Biochemist: The target is a plasmid stabilization protein from Alteromonas.

Target sequence: MSNLTSYLLSKDAENDIREVVRYTLKNWGEKQVKLYRSALRNQFDKIGTNEVVCKYYSKTLPSVKFTIVKEHFIFYISPPNEKPIIIAVLHKSRDMVRHLSSRSKGTLY

Starting binder: MVSEKEIEEAIKEADKYLKKKKKKGKKYTPKELLVKAIKKLLKSSNISDKQRKYLLKIFQELLKEVKKQ

Here is the predicted structure of the unmutated complex.
């Protein structure tokens, strides 16, 4: 069952994922929804097993990490000896991540 | 052990700061948006005490940085 995953989804992250699915279905259809859900799940699993090459949101806040899947940023934290918590899944155009998208060409540390 | 009092005080401090910013009509910075996201997680019942303690530390550090701007 999903209760045995290597990571936790926050309530906000669960809502974000539902929004991604709804948007993707409306604009791209069921095939793209399946592909997007699979890509998200694979990345969440990699976060849970510490297999992601992560980036840090800010040099001064290395505890807040992110990684990218398609057009979305996945934000998470990794408390020592605890399952990582996925705190948000945000489209690259969102205010919170817009500057990261424009700087994805190597200006972020 | 993280006390609920410490969490409540940190949240009140964040709310006060964010409310002031909104009242001035300015947009939230990306770090301020992250403060809002972690605040919601701190109030969640679905995380362990260890996770909550770690989140509180991050929240306080982030809020400190936001206020320095």
């Amino acid at each position: 069952m999903s209760n045995l995953t290597s990571y936790l989804l926050s309530k906000d992250a669960e809502n974000d994922i539902r929004e991604v699915v709804r948007y993707t279905l409306k604009n791209w259809g069921e095939k793209q929804v399946k592909l997007y859900r699979s890509a998200l799940r694979n990345q969440f699993d990699k976060i849970g097993t510490n297999e992601v090459v992560c980036k840090y949101y800010s040099k001064t806040l290395p505890s807040v990490k992110f990684t990218i899947v398609k057009e979305h940023f996945i934000f998470y934290i990794s408390p020592p000896n605890e399952k990582p918590i996925i705190i948000a899944v945000l489209h690259k155009s969102r205010d919170m991540v817009r500057h990261l998208s424009s700087r994805s060409k190597g200006t972020l540390y | 052990m993280v006390s609920e009092k410490e969490i409540e005080e940190a949240i009140k401090e964040a709310d006060k700061y964010l409310k002031k910013k909104k009242k001035k009509g300015k947009k939230y910075t990306p770090k301020e948006l992250l403060v809002k996201a972690i605040k919601k997680l701190l109030k969640s019942s679905n995380i362990s005490d260890k996770q909550r303690k770690y989140l509180l530390k991050i929240f306080q550090e982030l809020l400190k940085e936001v206020k320095k701007q």

Structural biologist: All the structures and binding effects here come from computation, and none is measured.

Biochemist: What happens with Ala37Ile + Ile38Asn + Glu65Arg in the binder?

Structural biologist: In helix 2, Ala37 grazes the target's Asp12 and Ile38 has no consistent contact, while Glu65, in helix 3, hydrogen-bonds to the target's Thr60. The combination is expected to reduce affinity sharply. The mutant cannot be placed reliably on the target, so the cause is unclear, and the starting design remains the current lead.

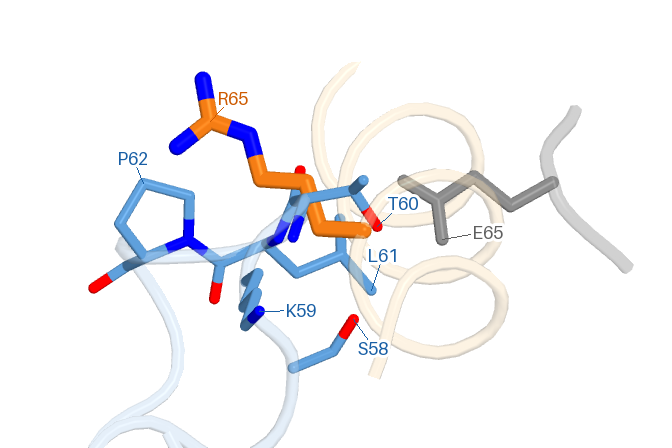
Glu65Arg overlaid on the starting pose near target Thr60 and Leu61, with the old side chain gray, the new one orange and target residues blue. Dashes in these pictures mark polar contacts in a single prediction; the text goes by what most predictions agree on, which may be fewer bonds.

Biochemist: And Glu61Leu + Glu65Leu?

Structural biologist: The binder's Glu61, also in helix 3, only brushes the target's Leu61, and Glu65 makes that bond to Thr60. This pair is expected to reduce affinity, and its binding arrangement is uncertain. A leucine side chain cannot hydrogen-bond, which may contribute.

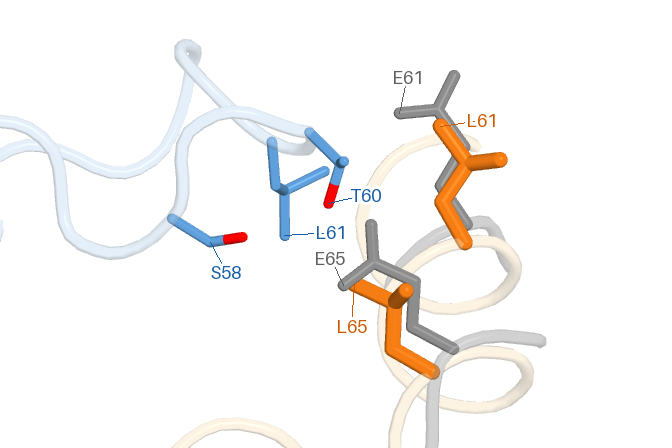
Glu61Leu and Glu65Leu beside target Ser58, Thr60 and Leu61.

Biochemist: What about Leu33Phe + Glu65Gln?

Structural biologist: Leu33, in helix 2, rests against the target's Asp95 and Met96, while Glu65 again faces Thr60. Together the substitutions are expected to enhance affinity greatly, making this the current lead. Phe33 keeps Met96 and trades Asp95 for the target's Ala88 and Leu90, nonpolar company that suits a ring. Gln65 bonds to both the side chain and backbone of Thr60 and touches the target's Leu61; unlike glutamate, an amide can donate hydrogen bonds as well as accept them. Either change could explain the gain.

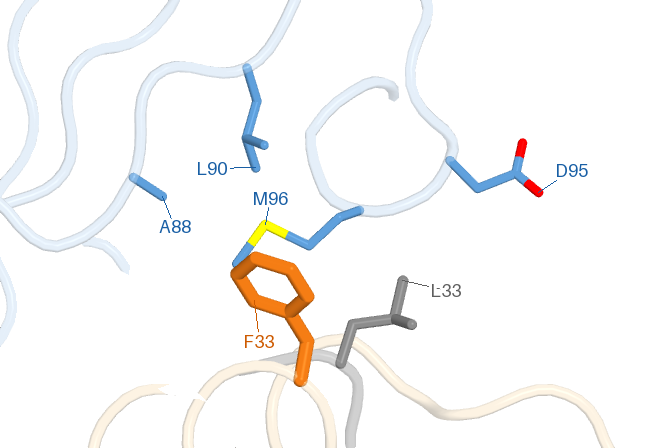
Leu33Phe among target Ala88, Leu90, Asp95 and Met96.

Biochemist: How does Gln51Asn fare?

Structural biologist: Gln51, in helix 3, lies against the target's Pro79, Glu82 and Ile85 and hydrogen-bonds to the backbone of its Lys83. Shortening it is expected to reduce affinity. Asn51 loses Ile85 and the backbone bond, and the binder's Ser48 loses its bond to Glu82. The amide probably needs glutamine's extra carbon to reach its partner.

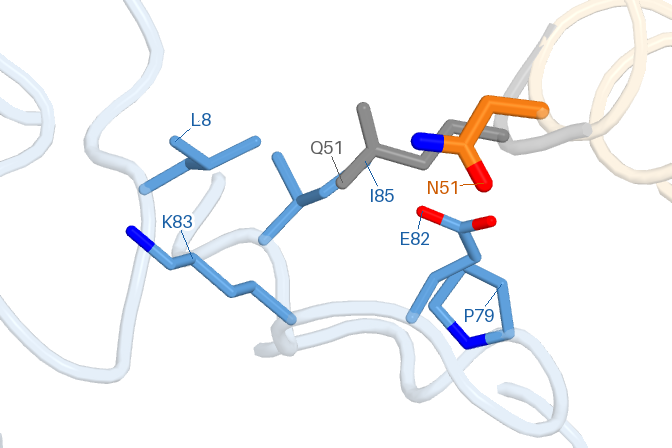
Gln51Asn near target Pro79, Glu82, Lys83 and Ile85.

Biochemist: What comes of Pro30Lys + Lys40Ile + Asn46Asp?

Structural biologist: In helix 2, Pro30 meets the target's Tyr57 and Met96, and Lys40 forms a salt bridge with its Asp12. Asn46, in a loop, touches the target's Met1. This mutant is expected to reduce affinity severely and has no dependable placement. Isoleucine cannot make the salt bridge, but the other substitutions may matter as much.

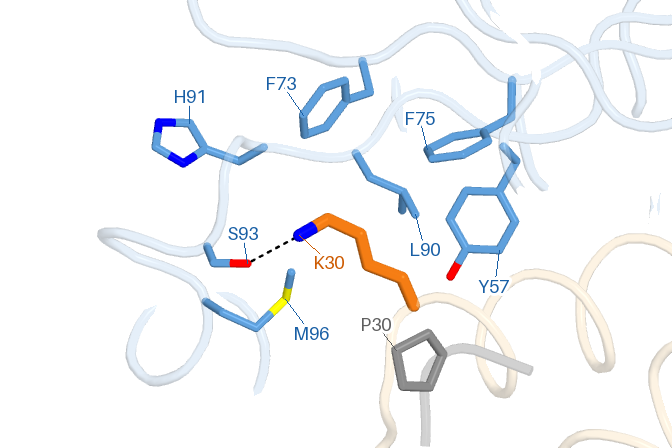
Pro30Lys with target residues including Tyr57, Phe75 and Met96.

Biochemist: And Ile47Val?

Structural biologist: This loop residue only skims the target's Leu8 and Ile85. Affinity is expected to stay about the same, so the current lead stands. Valine skims the same residues, suggesting that the missing carbon contributes little.

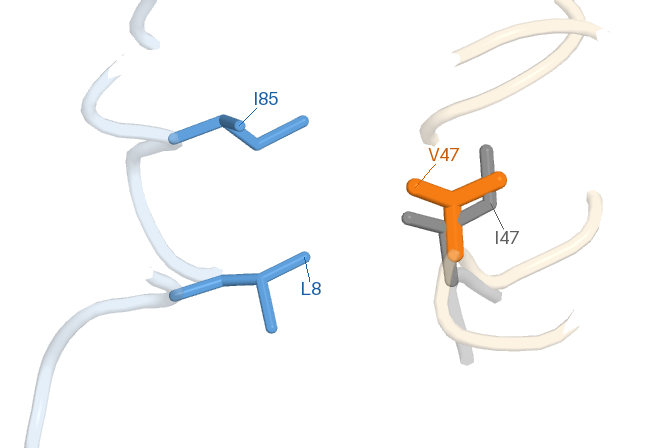
Ile47Val beside target Leu8 and Ile85.

Biochemist: What does Leu34Phe do?

Structural biologist: Leu34, in helix 2, sits against the target's Tyr57, Val64 and Met96. The substitution is expected to enhance affinity, and it joins the current lead. Phe34 keeps those partners and reaches the target's Phe75 and Ile87, so the ring seems to fill a hydrophobic pocket more completely. The binder's Lys31 also gains a hydrogen bond to the target's Thr60.

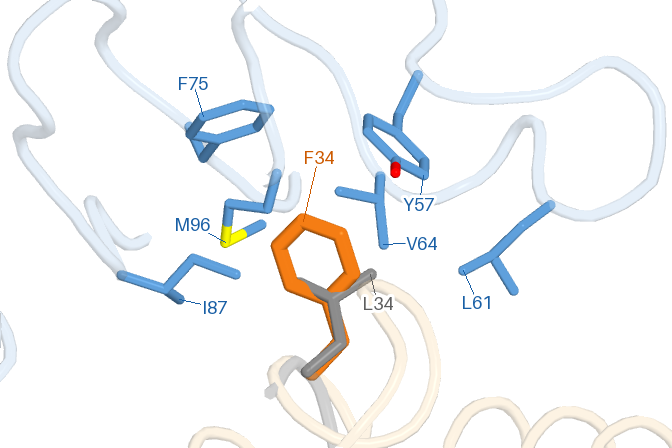
Leu34Phe among target Tyr57, Val64, Phe75, Ile87 and Met96.

Biochemist: How about Asn46Asp + Ser48Asn + Leu55Gln?

Structural biologist: In the loop, Asn46 now grazes the target's Leu8 and Ser48 hydrogen-bonds to its Glu82. Leu55, in helix 3, covers the target's Ile77 and Ile85. The set is expected to reduce affinity drastically, and the modelled complex is unreliable. A polar amide against those isoleucines is one plausible cost.

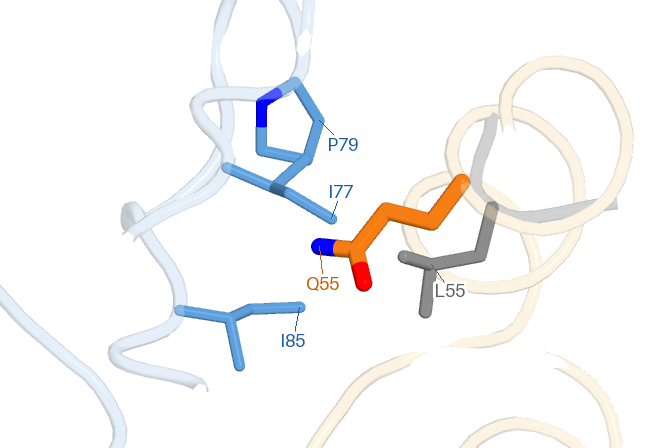
Leu55Gln overlaid on the earlier design's pose, near target Ile77, Pro79 and Ile85.

Biochemist: What about Tyr54Arg?

Structural biologist: Tyr54, in helix 3, lies along the target's Ile77, Pro79 and Pro80. Alone, this substitution is expected to reduce affinity steeply. No trustworthy arrangement emerges, but aromatic rings stack well against proline, and a flexible, charged arginine is probably a poor stand-in.

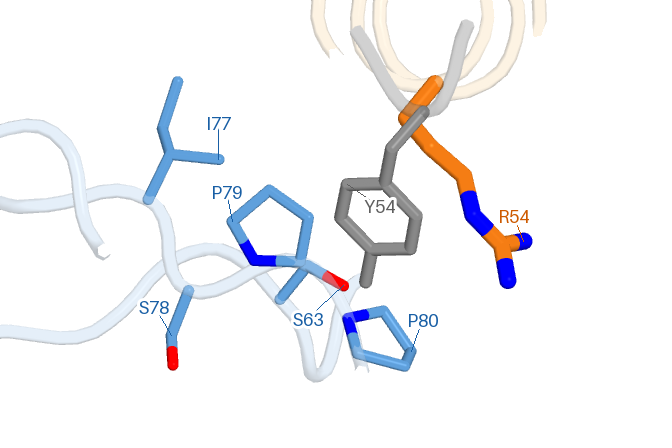
Tyr54Arg near target Ile77, Ser78, Pro79 and Pro80.

Biochemist: And Lys40Arg + Leu55Met?

Structural biologist: Lys40 pairs with the target's Asp12, and Leu55 contacts its Ile77 and Ile85. These swaps are expected to leave affinity essentially unchanged and are not carried forward. Arg40 keeps the salt bridge and Met55 keeps both isoleucines, presumably because each preserves the original chemistry.

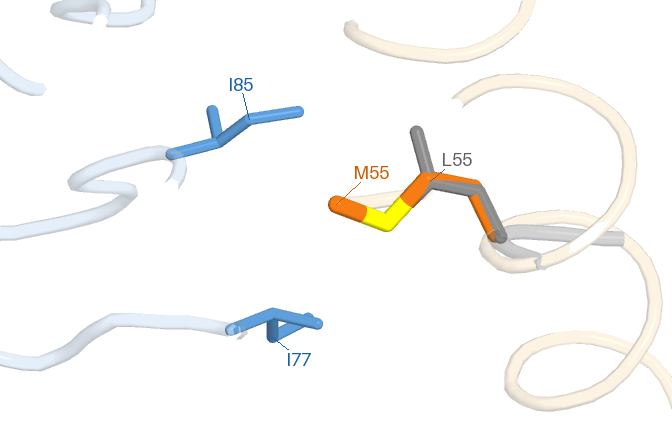
Leu55Met against target Ile77 and Ile85.

Biochemist: What happens with Phe33Leu + Phe34Leu + Gln65Met?

Structural biologist: Phe33 covers the target's Ala88, Leu90 and Met96, Phe34 occupies the neighboring pocket, and Gln65 bonds to the target's Thr60. Replacing them is expected to reduce affinity by a wide margin. Leu33 merely brushes the target's Arg94, Leu34 retains only Val64 and Ile87, and Met65 touches Leu61 without bonding to Thr60. Lost nonpolar coverage and lost hydrogen bonds probably add up.

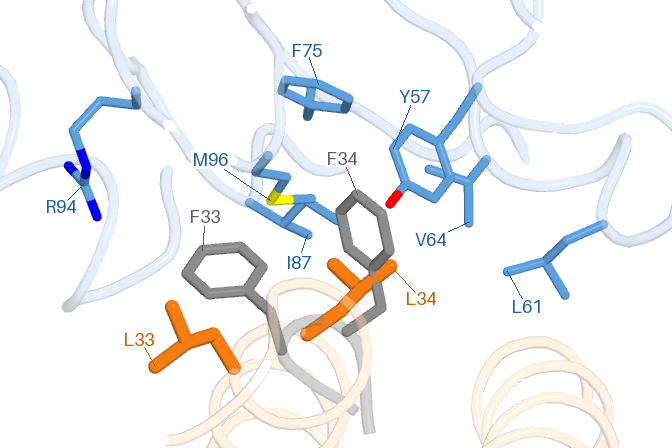
Phe33Leu and Phe34Leu near target Val64, Phe75, Ile87, Arg94 and Met96.

Biochemist: How does Leu41Lys fare?

Structural biologist: Leu41, in helix 2, touches the target's Ser10 and Ile85. Lysine here is expected to reduce affinity substantially. It keeps Ile85 and loses Ser10, which hardly accounts for so large an effect. Its positive charge may be unwelcome near the target's Lys11.

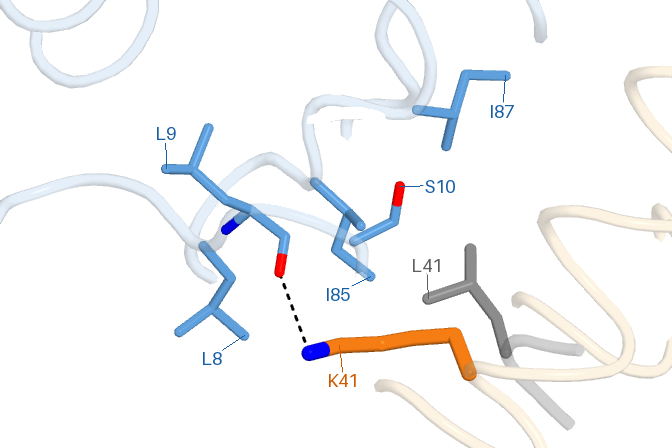
Leu41Lys near target Leu8, Ser10, Ile85 and Ile87.

Biochemist: And Pro30Arg + Gln51Asn + Ile58Phe?

Structural biologist: Pro30 contacts the target's Tyr57 and Met96, Gln51 bonds to its Lys83 backbone, and Ile58, in helix 3, meets its Ser63 and Ile77. The trio is expected to reduce affinity heavily, with no credible placement. Asn51 is already unfavorable alone, and the other substitutions may add to that.

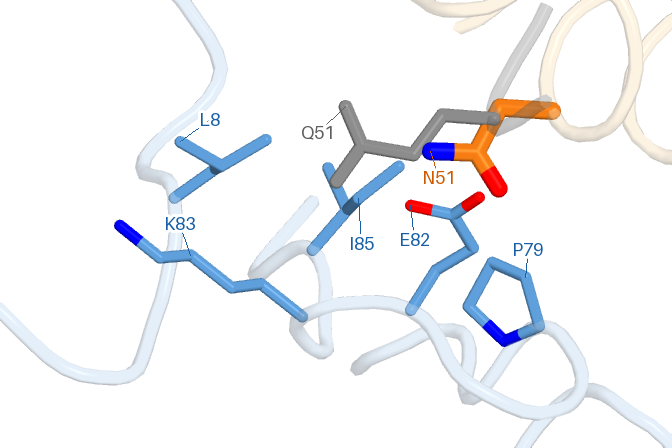
Gln51Asn beside target Pro79, Glu82, Lys83 and Ile85.

Biochemist: What comes of Pro30Ile + Phe33Tyr + Ile58His?

Structural biologist: Pro30 and Phe33 share the target's Met96, and Ile58 lies against its Ser63 and Ile77. Affinity is expected to hold roughly steady, so the current lead stays. Ile30 adds the target's Val97, and Tyr33 keeps the ring's partners while touching Asp12 and hydrogen-bonding to Asp16 on the target. His58 loses Ile77, however, so gains and losses may cancel.

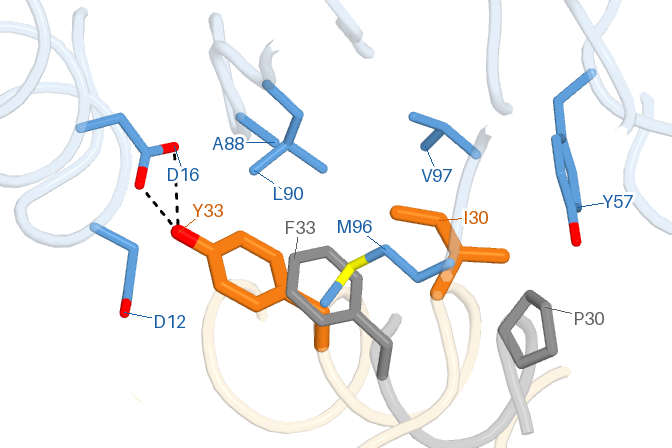
Phe33Tyr and Pro30Ile near target Asp12, Asp16, Tyr57, Met96 and Val97.

Biochemist: What about Pro30Tyr + Gln51Ile + Gln65Asp?

Structural biologist: Pro30 rests on the target's Tyr57 and Met96, while the glutamines bond to its Lys83 backbone and Thr60, respectively. This mutant is expected to reduce affinity markedly. Tyr30 finds its own bond to Thr60 and touches the target's Leu61, Met96 and His99, but Ile51 keeps only Glu82, and Asp65 scarcely reaches Thr60. Losing the glutamines' bonds plausibly outweighs the new contacts.

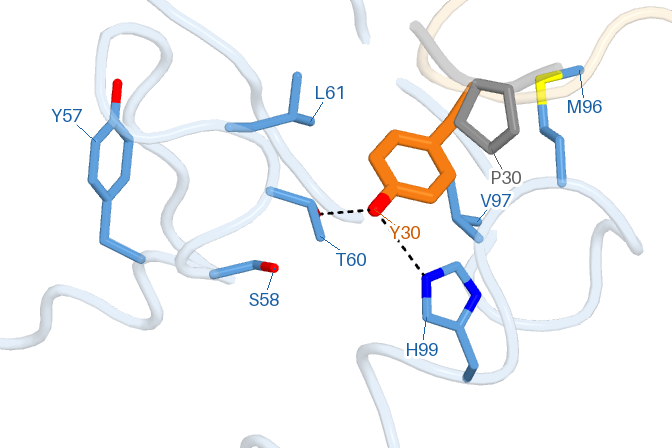
Pro30Tyr among target Tyr57, Thr60, Leu61, Met96 and His99.

Biochemist: And Phe34Leu + Ser48Arg + Gln51Trp?

Structural biologist: Phe34 fills the pocket, Ser48 bonds to the target's Glu82, and Gln51 to its Lys83 backbone. Changing them together is expected to reduce affinity sharply. The geometry is too uncertain to interpret, though the return to leucine undoes an earlier predicted gain, and bulky residues might crowd the Glu82 loop.

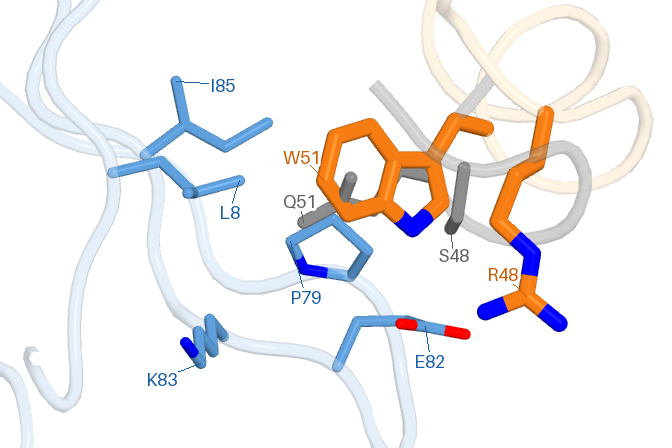
Gln51Trp and Ser48Arg near target Pro79, Glu82, Lys83 and Ile85.

Biochemist: How about Phe33Tyr + Phe34Leu + Ile47Phe?

Structural biologist: The two rings cover the nonpolar patch around the target's Met96, and Ile47 lightly touches its Leu8 and Ile85. The mutant is expected to reduce affinity greatly. Tyr33 keeps only Met96, and Leu34 loses the target's Phe75 and Ile87. Phe47 settles against Leu8 and Ile85, but the binder's Ser48 and Gln51 lose their hydrogen bonds. Since Tyr33 is tolerated in an earlier mutant, the underfilled pocket and disturbed loop are likelier causes.

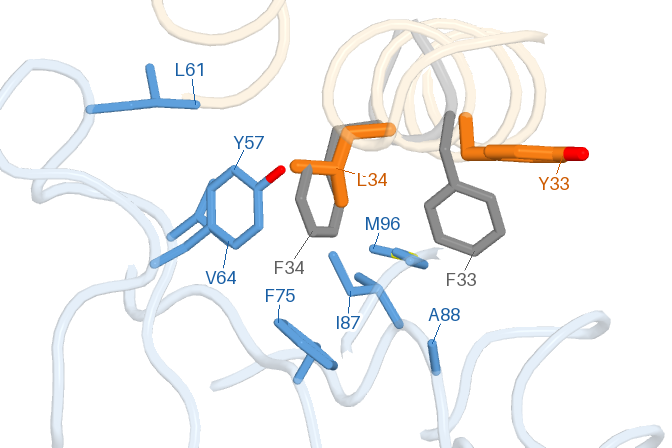
Phe34Leu and Phe33Tyr near target Tyr57, Val64, Phe75, Ile87 and Met96.

Biochemist: What happens with Tyr28Leu + Lys31Leu + Leu41Glu?

Structural biologist: Tyr28, in a loop, has no lasting target contact. In helix 2, Lys31 bonds to the target's Thr60, and Leu41 touches its Ser10 and Ile85. This combination is expected to enhance affinity and becomes the current lead. Leu28 still makes no regular contact, and Leu31 exchanges the bond for nonpolar contact with the target's Leu61. Glu41 keeps Ser10 and hydrogen-bonds to the target's Lys11 backbone. A carboxylate can accept a bond from a backbone NH, which lysine's amine cannot, although Glu41 alone cannot be credited.

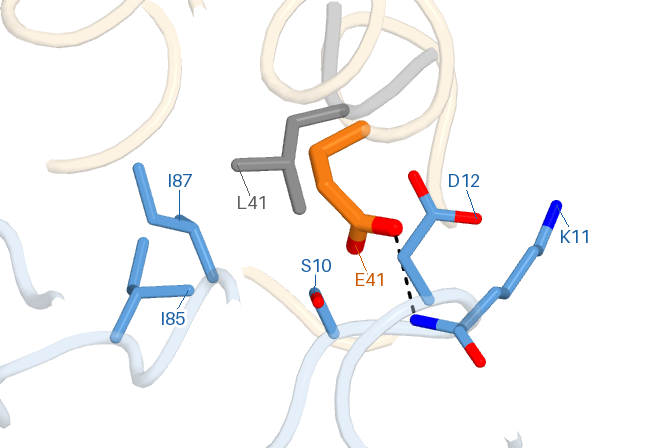
Leu41Glu near target Ser10, Lys11, Asp12 and Ile85.

Biochemist: And Phe34Val + Lys50His?

Structural biologist: Phe34 spans the target's Tyr57, Val64, Phe75, Ile87 and Met96, and Lys50, in helix 3, lies against its Glu82. The pair is expected to reduce affinity severely. His50 still touches Glu82, whereas Val34 retains only Phe75 and Ile87. An underfilled pocket is the likeliest reason, though histidine's weaker charge may also matter.

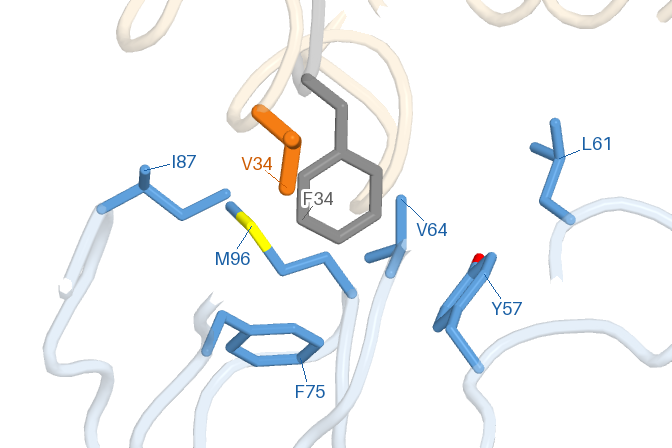
Phe34Val among target Tyr57, Val64, Phe75, Ile87 and Met96.

Biochemist: Which design comes out best overall?

Structural biologist: The one carrying Tyr28Leu + Lys31Leu + Leu33Phe + Leu34Phe + Leu41Glu + Glu65Gln. Together these are expected to enhance affinity greatly over the start, and the interface is predicted with confidence.

Final binder: MVSEKEIEEAIKEADKYLKKKKKKGKKLTPLEFFVKAIKKELKSSNISDKQRKYLLKIFQELLKQVKKQ

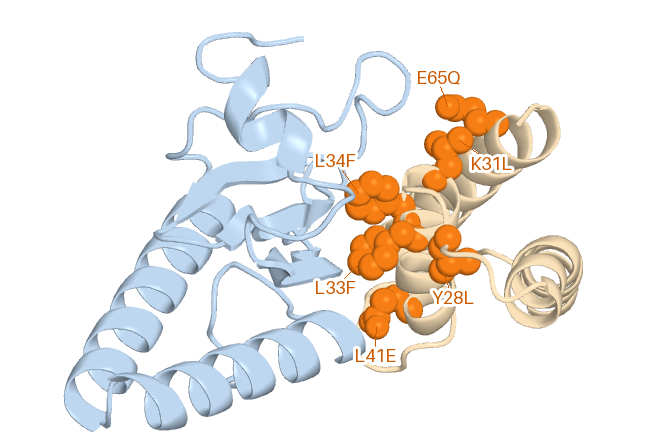
The whole final complex, with the target pale blue, the binder pale orange and side chains that differ from the start as orange spheres.

Biochemist: So what does this target want from a binder?

Structural biologist: The predictions favor aromatic rings on its nonpolar patches. Binder Phe34 fills the pocket formed by target Tyr57, Val64, Phe75, Ile87 and Met96, and Tyr54 lies along target Ile77, Pro79 and Pro80; single substitutions support both. Phe33, over target Ala88, Leu90 and Met96, is supported only in combination. Leucine or methionine at binder position 55 suits the target's Ile77 and Ile85.

Around that core, they favor polar groups with enough reach: binder Gln51 to the target's Lys83 backbone, Gln65 to its Thr60, and lysine or arginine at 40 to its Asp12. Leu31 against target Leu61 and Glu41 by the Lys11 backbone belong to the best design, though neither is tested alone.

They disfavor smaller side chains at binder position 34, asparagine at 51, lysine at 41 and arginine at 54. Mutants lacking a good hydrogen-bonding group at 65 also fare poorly, though always alongside other substitutions.